Mutations in a minibinder against Stage 0 sporulation protein A homolog

The starting design was a 66-residue minibinder that laid two helices across a largely loop-built surface of Stage 0 sporulation protein A homolog.

Target sequence: MKKTIMIVDDSIVTRNEIEQLLKDTNFDVIYQCRSGEEALEAYEREKPDIVTMDIIMPGIDGIEASKRLLEHHPEAGIIIISSLVYDKTLQMVQKLGPSVPFVFKPIKKSYFIEALIKVSDAISKK

Starting design: NNLSKEERSDLLDKEFGKVTQGLKARLKVIDKMFLAGIDPAIVNAAFQADHDLMDKGKAEYKRLKQ

Backbone model:
């Protein structure tokens, strides 16, 4: 049975890239969001298994959006995907939890699938 | 003018933050090219060039932080 994915990134070209990387996999993209605020609202409605979350977006950033998501839904599977790589950012992602992997842009399919499996395993153990 | 180790690290994060914001701004232009119906091959080439700069920026950041 396929795990469901919600993509959160303000770039349509990036969302298309992620969707293409997941084609012919056990992961099914069911919704795409352009902002952290939209993601918080859509999560309640769409109830995806896993959220891929960009950090830099207009409005609230992806770390803040992820923090709020986990406060209300500790069961949420979250993967941070971003080009932002400096030390303070990595520390902030680590504070979200040990089961929140970080995938660097440009997205390498093997690393992305590995992160999805890790998150999928973590949410199944609840 | 000598920067502390912590001040140097903060400056590097600040300057690479600007690089990241610039790459994000270019991605918005690439999105507009896509929406305008520009040849997908041209859009993809621009997208891959943005990715190449991102890779080089990450490598240089790691080198300077060690």
């Amino acid at each position: 049975m396929k795990k469901t994915i919600m993509i959160v990134d303000d770039s349509i070209v990036t969302r298309n890239e992620i969707e293409q990387l997941l084609k012919d996999t056990n992961f099914d993209v069911i919704y795409q969001c352009r902002s952290g605020e939209e993601a918080l609202e859509a999560y309640e409605r769409e109830k995806p298994d896993i959220v891929t979350m960009d950090i830099i977006m207009p409005g609230i950033d992806g770390i803040e959006a992820s923090k709020r998501l986990l406060e209300h839904h500790p069961e949420a599977g979250i993967i941070i995907i971003s080009s932002l790589v400096y030390d303070k950012t990595l520390q902030m992602v680590q504070k979200l939890g040990p089961s929140v992997p970080f995938v660097f842009k440009p997205i390498k399919k093997s690393y992305f699938i590995e992160a999805l499996i890790k998150v999928s395993d973590a949410i199944s153990k609840k | 003018n000598n920067l502390s180790k912590e001040e140097r690290s903060d400056l590097l994060d600040k300057e690479f933050g600007k690089v990241t914001q610039g790459l994000k701004a270019r991605l918005k232009v690439i999105d507009k090219m896509f929406l305008a119906g520009i040849d997908p091959a041209i859009v993809n080439a621009a997208f891959q060039a943005d990715h190449d700069l991102m890779d080089k920026g990450k490598a240089e950041y790691k080198r300077l932080k060690q």

On binder helix 1, Lys24 formed salt bridges with target Asp10 and Asp54, Asp31 hydrogen-bonded to target Ser11 and the backbone of Ile12 and Val13, and Phe34 rested against those two hydrophobic residues. Helix 2 ran from Phe47, beside target Val13 and Glu17, past target Pro106 to Tyr61, beside target Val85 and Tyr86. All structures and effects described here came from computational prediction, not measurement. Each step was compared with the parent sequence, the best design up to that point.

Step 1. D31E/F47V was expected to be a much weaker binder than the starting design, and could not be placed reliably on the target. The longer glutamate may have misaligned the hydrogen bonds of binder Asp31, while valine offered less surface than Phe47 to target Val13 and Glu17.

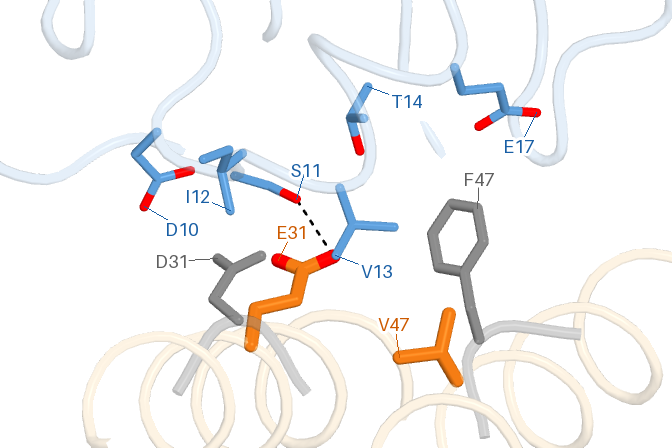
D31E/F47V near target Ser11, Ile12, Val13 and Glu17, with old side chains in gray, new ones in orange and target residues in blue. In every panel, a dashed line is a polar contact in that particular model; some don't hold up in repeat predictions, and the text doesn't count them.

Step 2. D10Y/D31F was also predicted to bind far more weakly, with no dependable pose. Binder Asp10 had paired with target Lys88, and binder Asp31 with the Ser11–Val13 segment of the target. Neither aromatic replacement could supply the carboxylate those interactions had used.

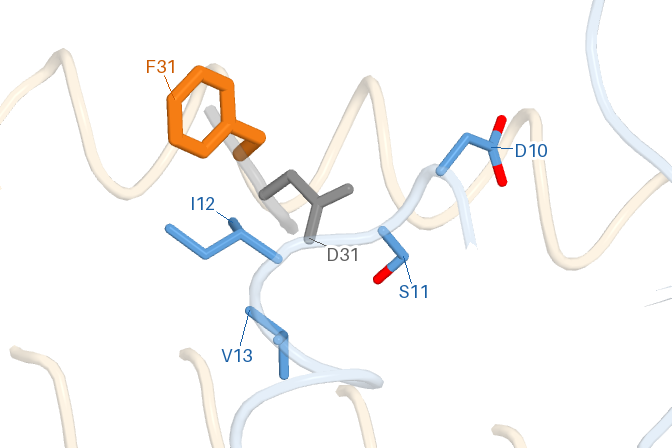
D31F, laid onto the parent's pose, near target Ser11, Ile12 and Val13.

Step 3. F34Y/H51N gave a binder expected to be stronger, and became the parent sequence. Tyr34 kept the contacts with target Ile12 and Val13, and Asn51 stayed against target Pro106, while binder Thr20 lost touch with target Leu84. These contacts did not explain the gain.

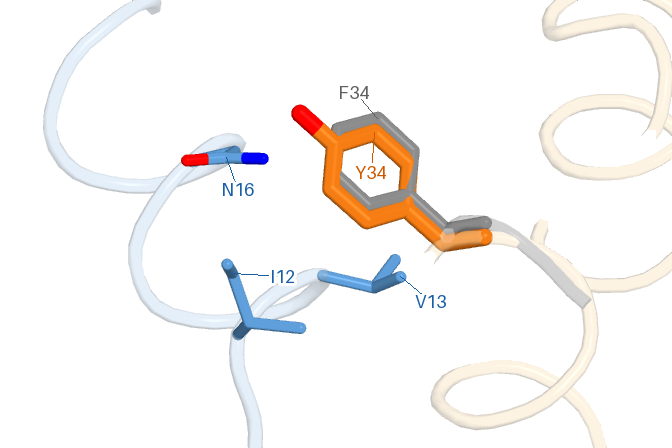
F34Y beside target Ile12, Val13 and Asn16.

Step 4. With M54Y/K58D, a much weaker binder was expected, and its placement was uncertain. Met54 had fitted against target Ser83 and Pro106, and Lys58 had lain along target Val85. A rigid ring may have crowded the first site, and a short acid may have covered the second poorly.

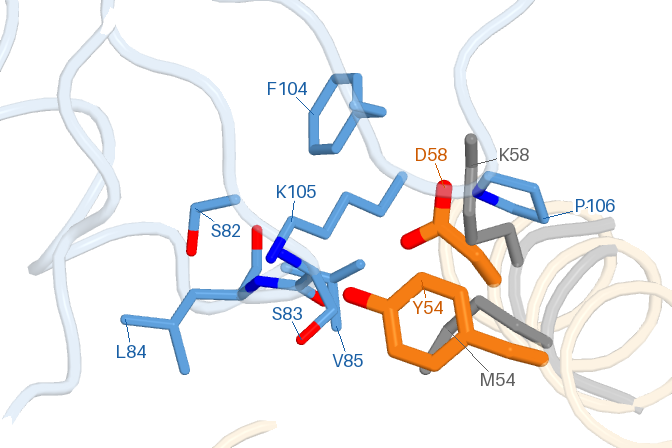
M54Y/K58D, superimposed on the parent's pose, with target Ser83, Val85, Lys105 and Pro106.

Step 5. M54L/K62L was expected to be a stronger binder, and both mutations were carried forward. Leu54 contacted target Lys105 as well as Ser83 and Pro106, which the parent's methionine had touched. Neither Lys62 nor Leu62 engaged the target consistently. A better fit of the branched leucine at position 54 was plausible, although the mutations were not tested separately.

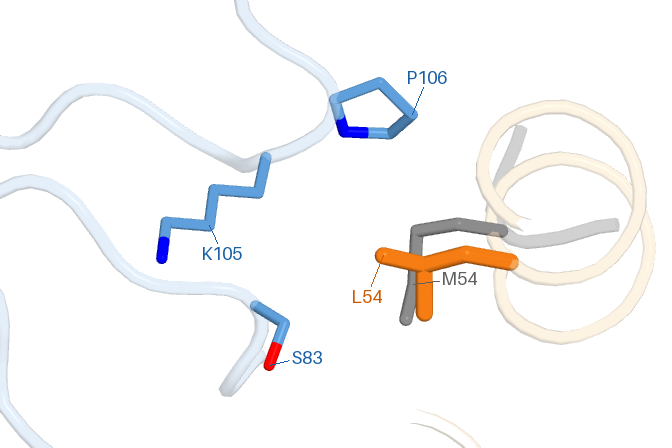
M54L among target Ser83, Lys105 and Pro106.

Step 6. I30R/D31G weakened predicted binding sharply and left no trustworthy pose. Ile30 had touched target Val13, a nonpolar partner probably ill suited to arginine. Glycine removed the hydrogen-bonding side chain of binder Asp31 and may also have loosened helix 1.

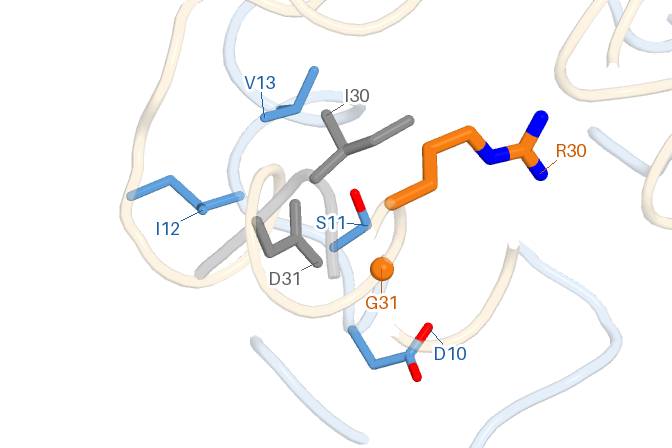
I30R/D31G, laid onto the parent's pose, near target Ser11, Ile12 and Val13.

Step 7. L27F/Y61V was expected to be a far weaker binder. Leu27 had rested on target Ser11, and Tyr61 on target Val85 and Tyr86, but neither replacement held a stable contact. Valine probably lacked the reach of tyrosine, and phenylalanine may not have fitted the space left by leucine.

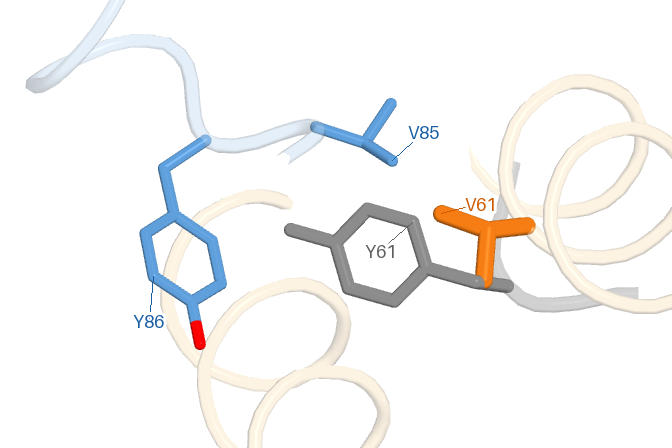
Y61V beside target Val85 and Tyr86.

Step 8. For Y34T/F47V, the prediction was a much weaker binder. In the parent, Tyr34 covered target Ile12 and Val13 and hydrogen-bonded to Asn16, while Phe47 met target Val13 and Glu17. Both smaller replacements only grazed Val13, suggesting that they left this hydrophobic patch poorly covered.

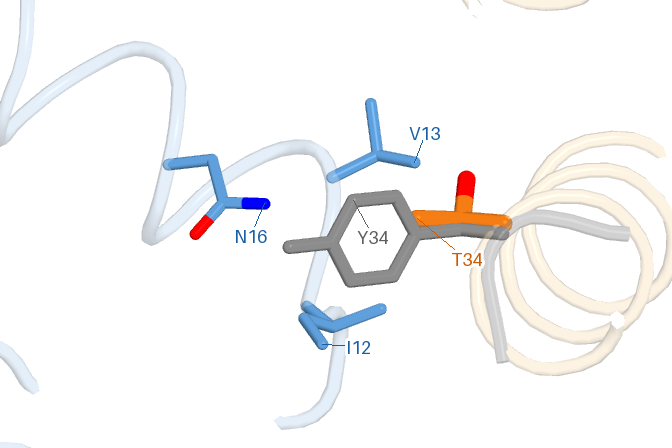
Y34T beside target Ile12, Val13 and Asn16.

Step 9. K24Y/N51F was modelled as a far weaker binder, without a reliable placement. Tyrosine could not reproduce the salt bridges from Lys24 to target Asp10 and Asp54, and may also have lost its hydrogen bond to the target Ile56 backbone. Phenylalanine added bulk where Asn51 had met target Pro106, so either mutation could have contributed.

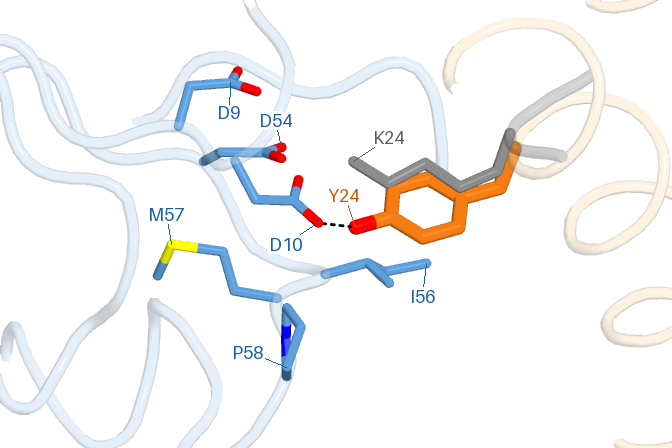
K24Y near target Asp10, Asp54 and Ile56.

Step 10. A much weaker binder was expected from T20L/L54S, whose pose was unresolved. Thr20 had only brushed target Ser83, Leu84 and Tyr86, whereas Leu54 had sat against target Ser83, Lys105 and Pro106. Small, polar serine probably underfilled that site, though crowding by Leu20 was also possible.

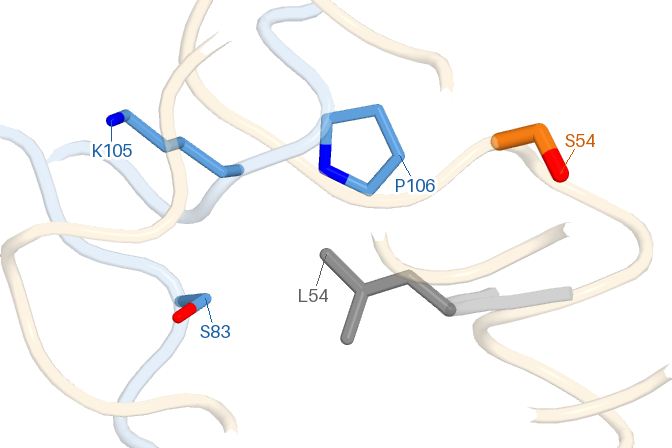
L54S, superimposed on the parent's pose, with target Ser83, Lys105 and Pro106.

Step 11. N51H, a return to the starting residue, was expected to be a weaker binder. Both side chains touched target Pro106, so the contacts offered no clear cause. As a single mutation, it did show a predicted preference for asparagine, suggesting that H51N had contributed in step 3.

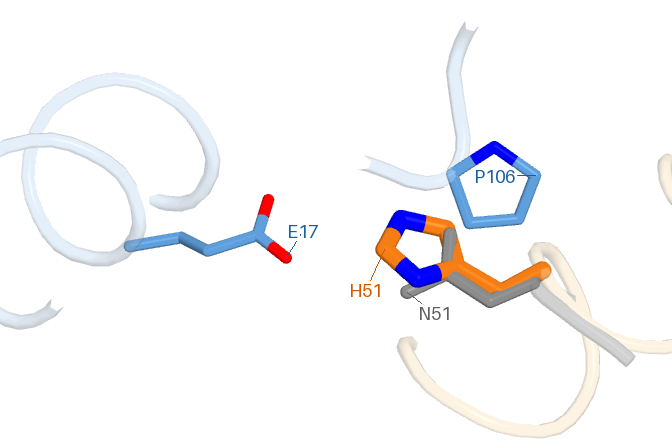
N51H near target Glu17 and Pro106.

Step 12. D31P alone made the expected binding much weaker, and no pose could be assigned with confidence. Asp31 had bonded to the backbone at the start of a target helix, where exposed amide groups suit a carboxylate. Losing this arrangement could account for every variant that replaced Asp31, although proline may also have distorted the binder's own helix.

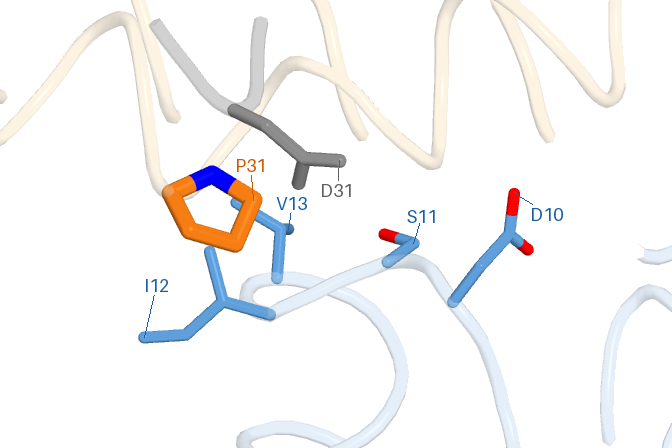
D31P, laid onto the parent's pose, near target Ser11, Ile12 and Val13.

Step 13. F16L/D55P was expected to be a far weaker binder and had no well-defined placement. Phe16 had contacted target Val85, while Asp55 had touched target Pro106 and formed a salt bridge with Lys108. The mutations removed a ring and a charge, and proline probably disturbed helix 2.

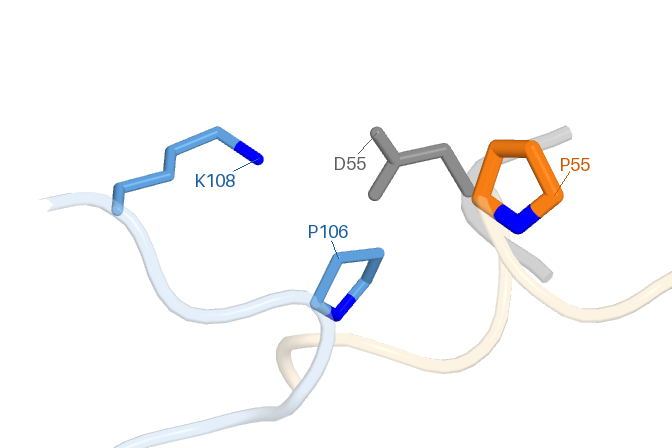
D55P, superimposed on the parent's pose, beside target Pro106 and Lys108.

Step 14. With D13I/N51I, predicted binding fell steeply and the pose became unreliable. Asp13 had lain against target Tyr86, and Asn51 against target Pro106. Although both partners offered nonpolar surface, the β-branched shape of isoleucine may have fitted one or both sites badly.

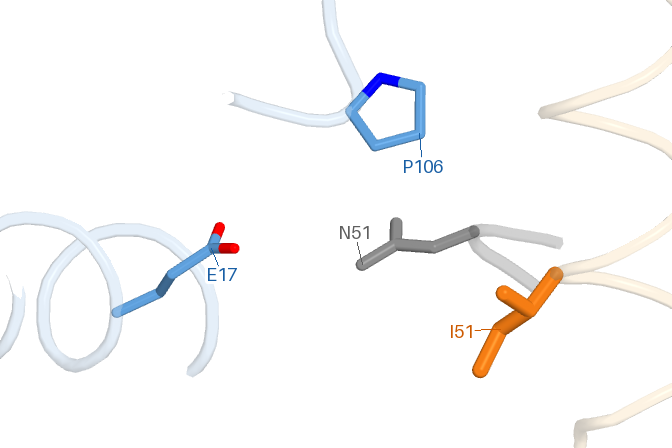
N51I, laid onto the parent's pose, near target Glu17 and Pro106.

Step 15. L23Y was expected to be a stronger binder and became the parent sequence. Leu23 had made no lasting target contact, whereas Tyr23 lightly touched target Ser83 and Lys105. Binder Thr20 also settled against target Ser83 and Leu84, so the larger ring may have helped to seat helix 1 on this loop.

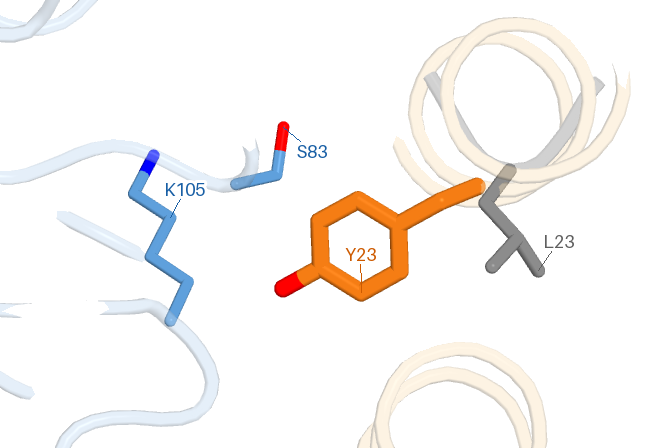
L23Y beside target Ser83 and Lys105.

Step 16. D55E/L62F was expected to bind about as well as the parent, which was retained. Glu55 stayed against target Pro106 but lacked the salt bridge to Lys108. Phe62 contacted target Val85, as Leu62 did in this parent, and binder Tyr61 lost its contact with target Tyr86. The lost interactions appeared either dispensable or compensated.

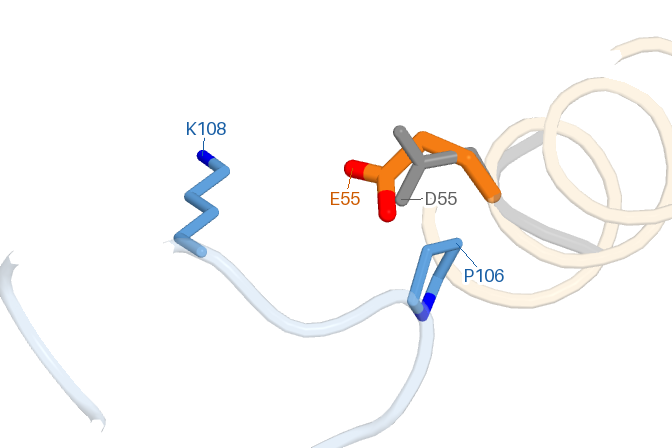
D55E beside target Pro106 and Lys108.

Step 17. L54Y/D55P yielded a predicted binder that was far weaker and could not be positioned reliably. Leu54 and Asp55 had both adjoined target Pro106. As in steps 4 and 13, crowding by tyrosine and helix disruption by proline were plausible causes, but neither mutation was tested alone.

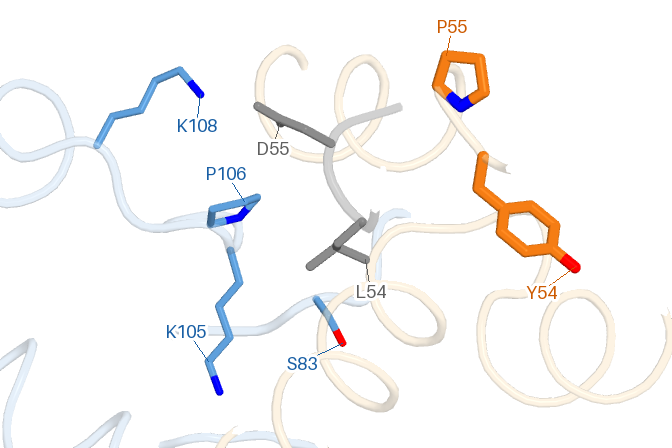
L54Y/D55P, superimposed on the parent's pose, with target Ser83, Lys105, Pro106 and Lys108.

Step 18. F47R/N51H was expected to be a weaker binder. Arg47 kept the contacts with target Val13 and Glu17, adding a salt bridge to Glu17 and a hydrogen bond to Thr14, while His51 remained on target Pro106. Binder Leu35 reached target Ile12, but binder Asp31 lost its bond to that residue's backbone. N51H alone had been unfavorable, so the effect of arginine was unclear, except that its new bonds did not rescue the variant.

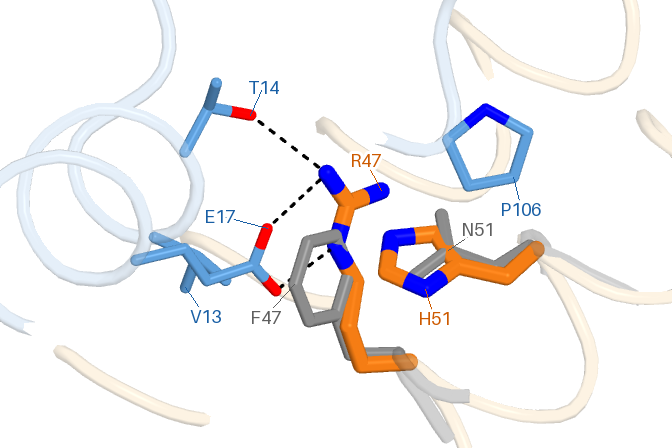
F47R/N51H with target Val13, Thr14, Glu17 and Pro106.

The best design was that of step 15, carrying L23Y/F34Y/H51N/M54L/K62L. Its interface was modelled with confidence, and it was expected to be a much stronger binder than the starting design.

Final design: NNLSKEERSDLLDKEFGKVTQGYKARLKVIDKMYLAGIDPAIVNAAFQADNDLLDKGKAEYLRLKQ

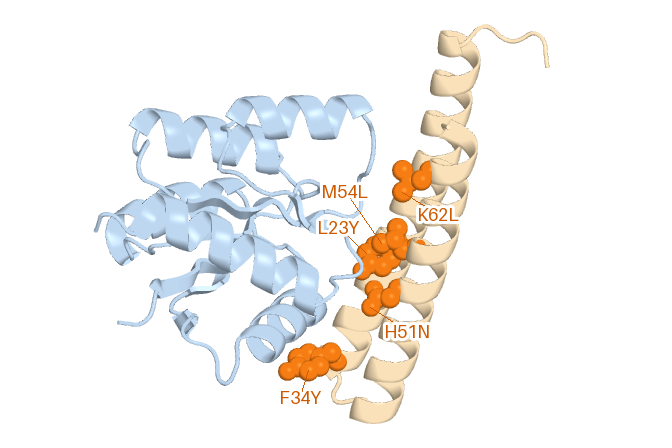
The final complex, with the target in pale blue, the binder in pale orange and side chains that differ from the start as orange spheres.

On binder helix 1, the predictions favored an aspartate at position 31, bonded to target Ser11 and the backbone of Ile12 and Val13, and a lysine at 24, facing target Asp10 and Asp54. They also favored aromatic residues at 34 and 47 over target Val13, leucine at 54 against target Ser83, Lys105 and Pro106, and aromatic residues at 16 and 61 around target Val85 and Tyr86. Except for Asp31, these preferences were inferred from paired mutations. Single mutations supported tyrosine over leucine at 23 and asparagine over histidine at 51.

Binder positions 55 and 62 tolerated glutamate and phenylalanine together. The predictions disfavored variants that replaced Asp31 or Lys24, shrank the aromatic contacts, put tyrosine or serine at 54, or introduced proline into either helix.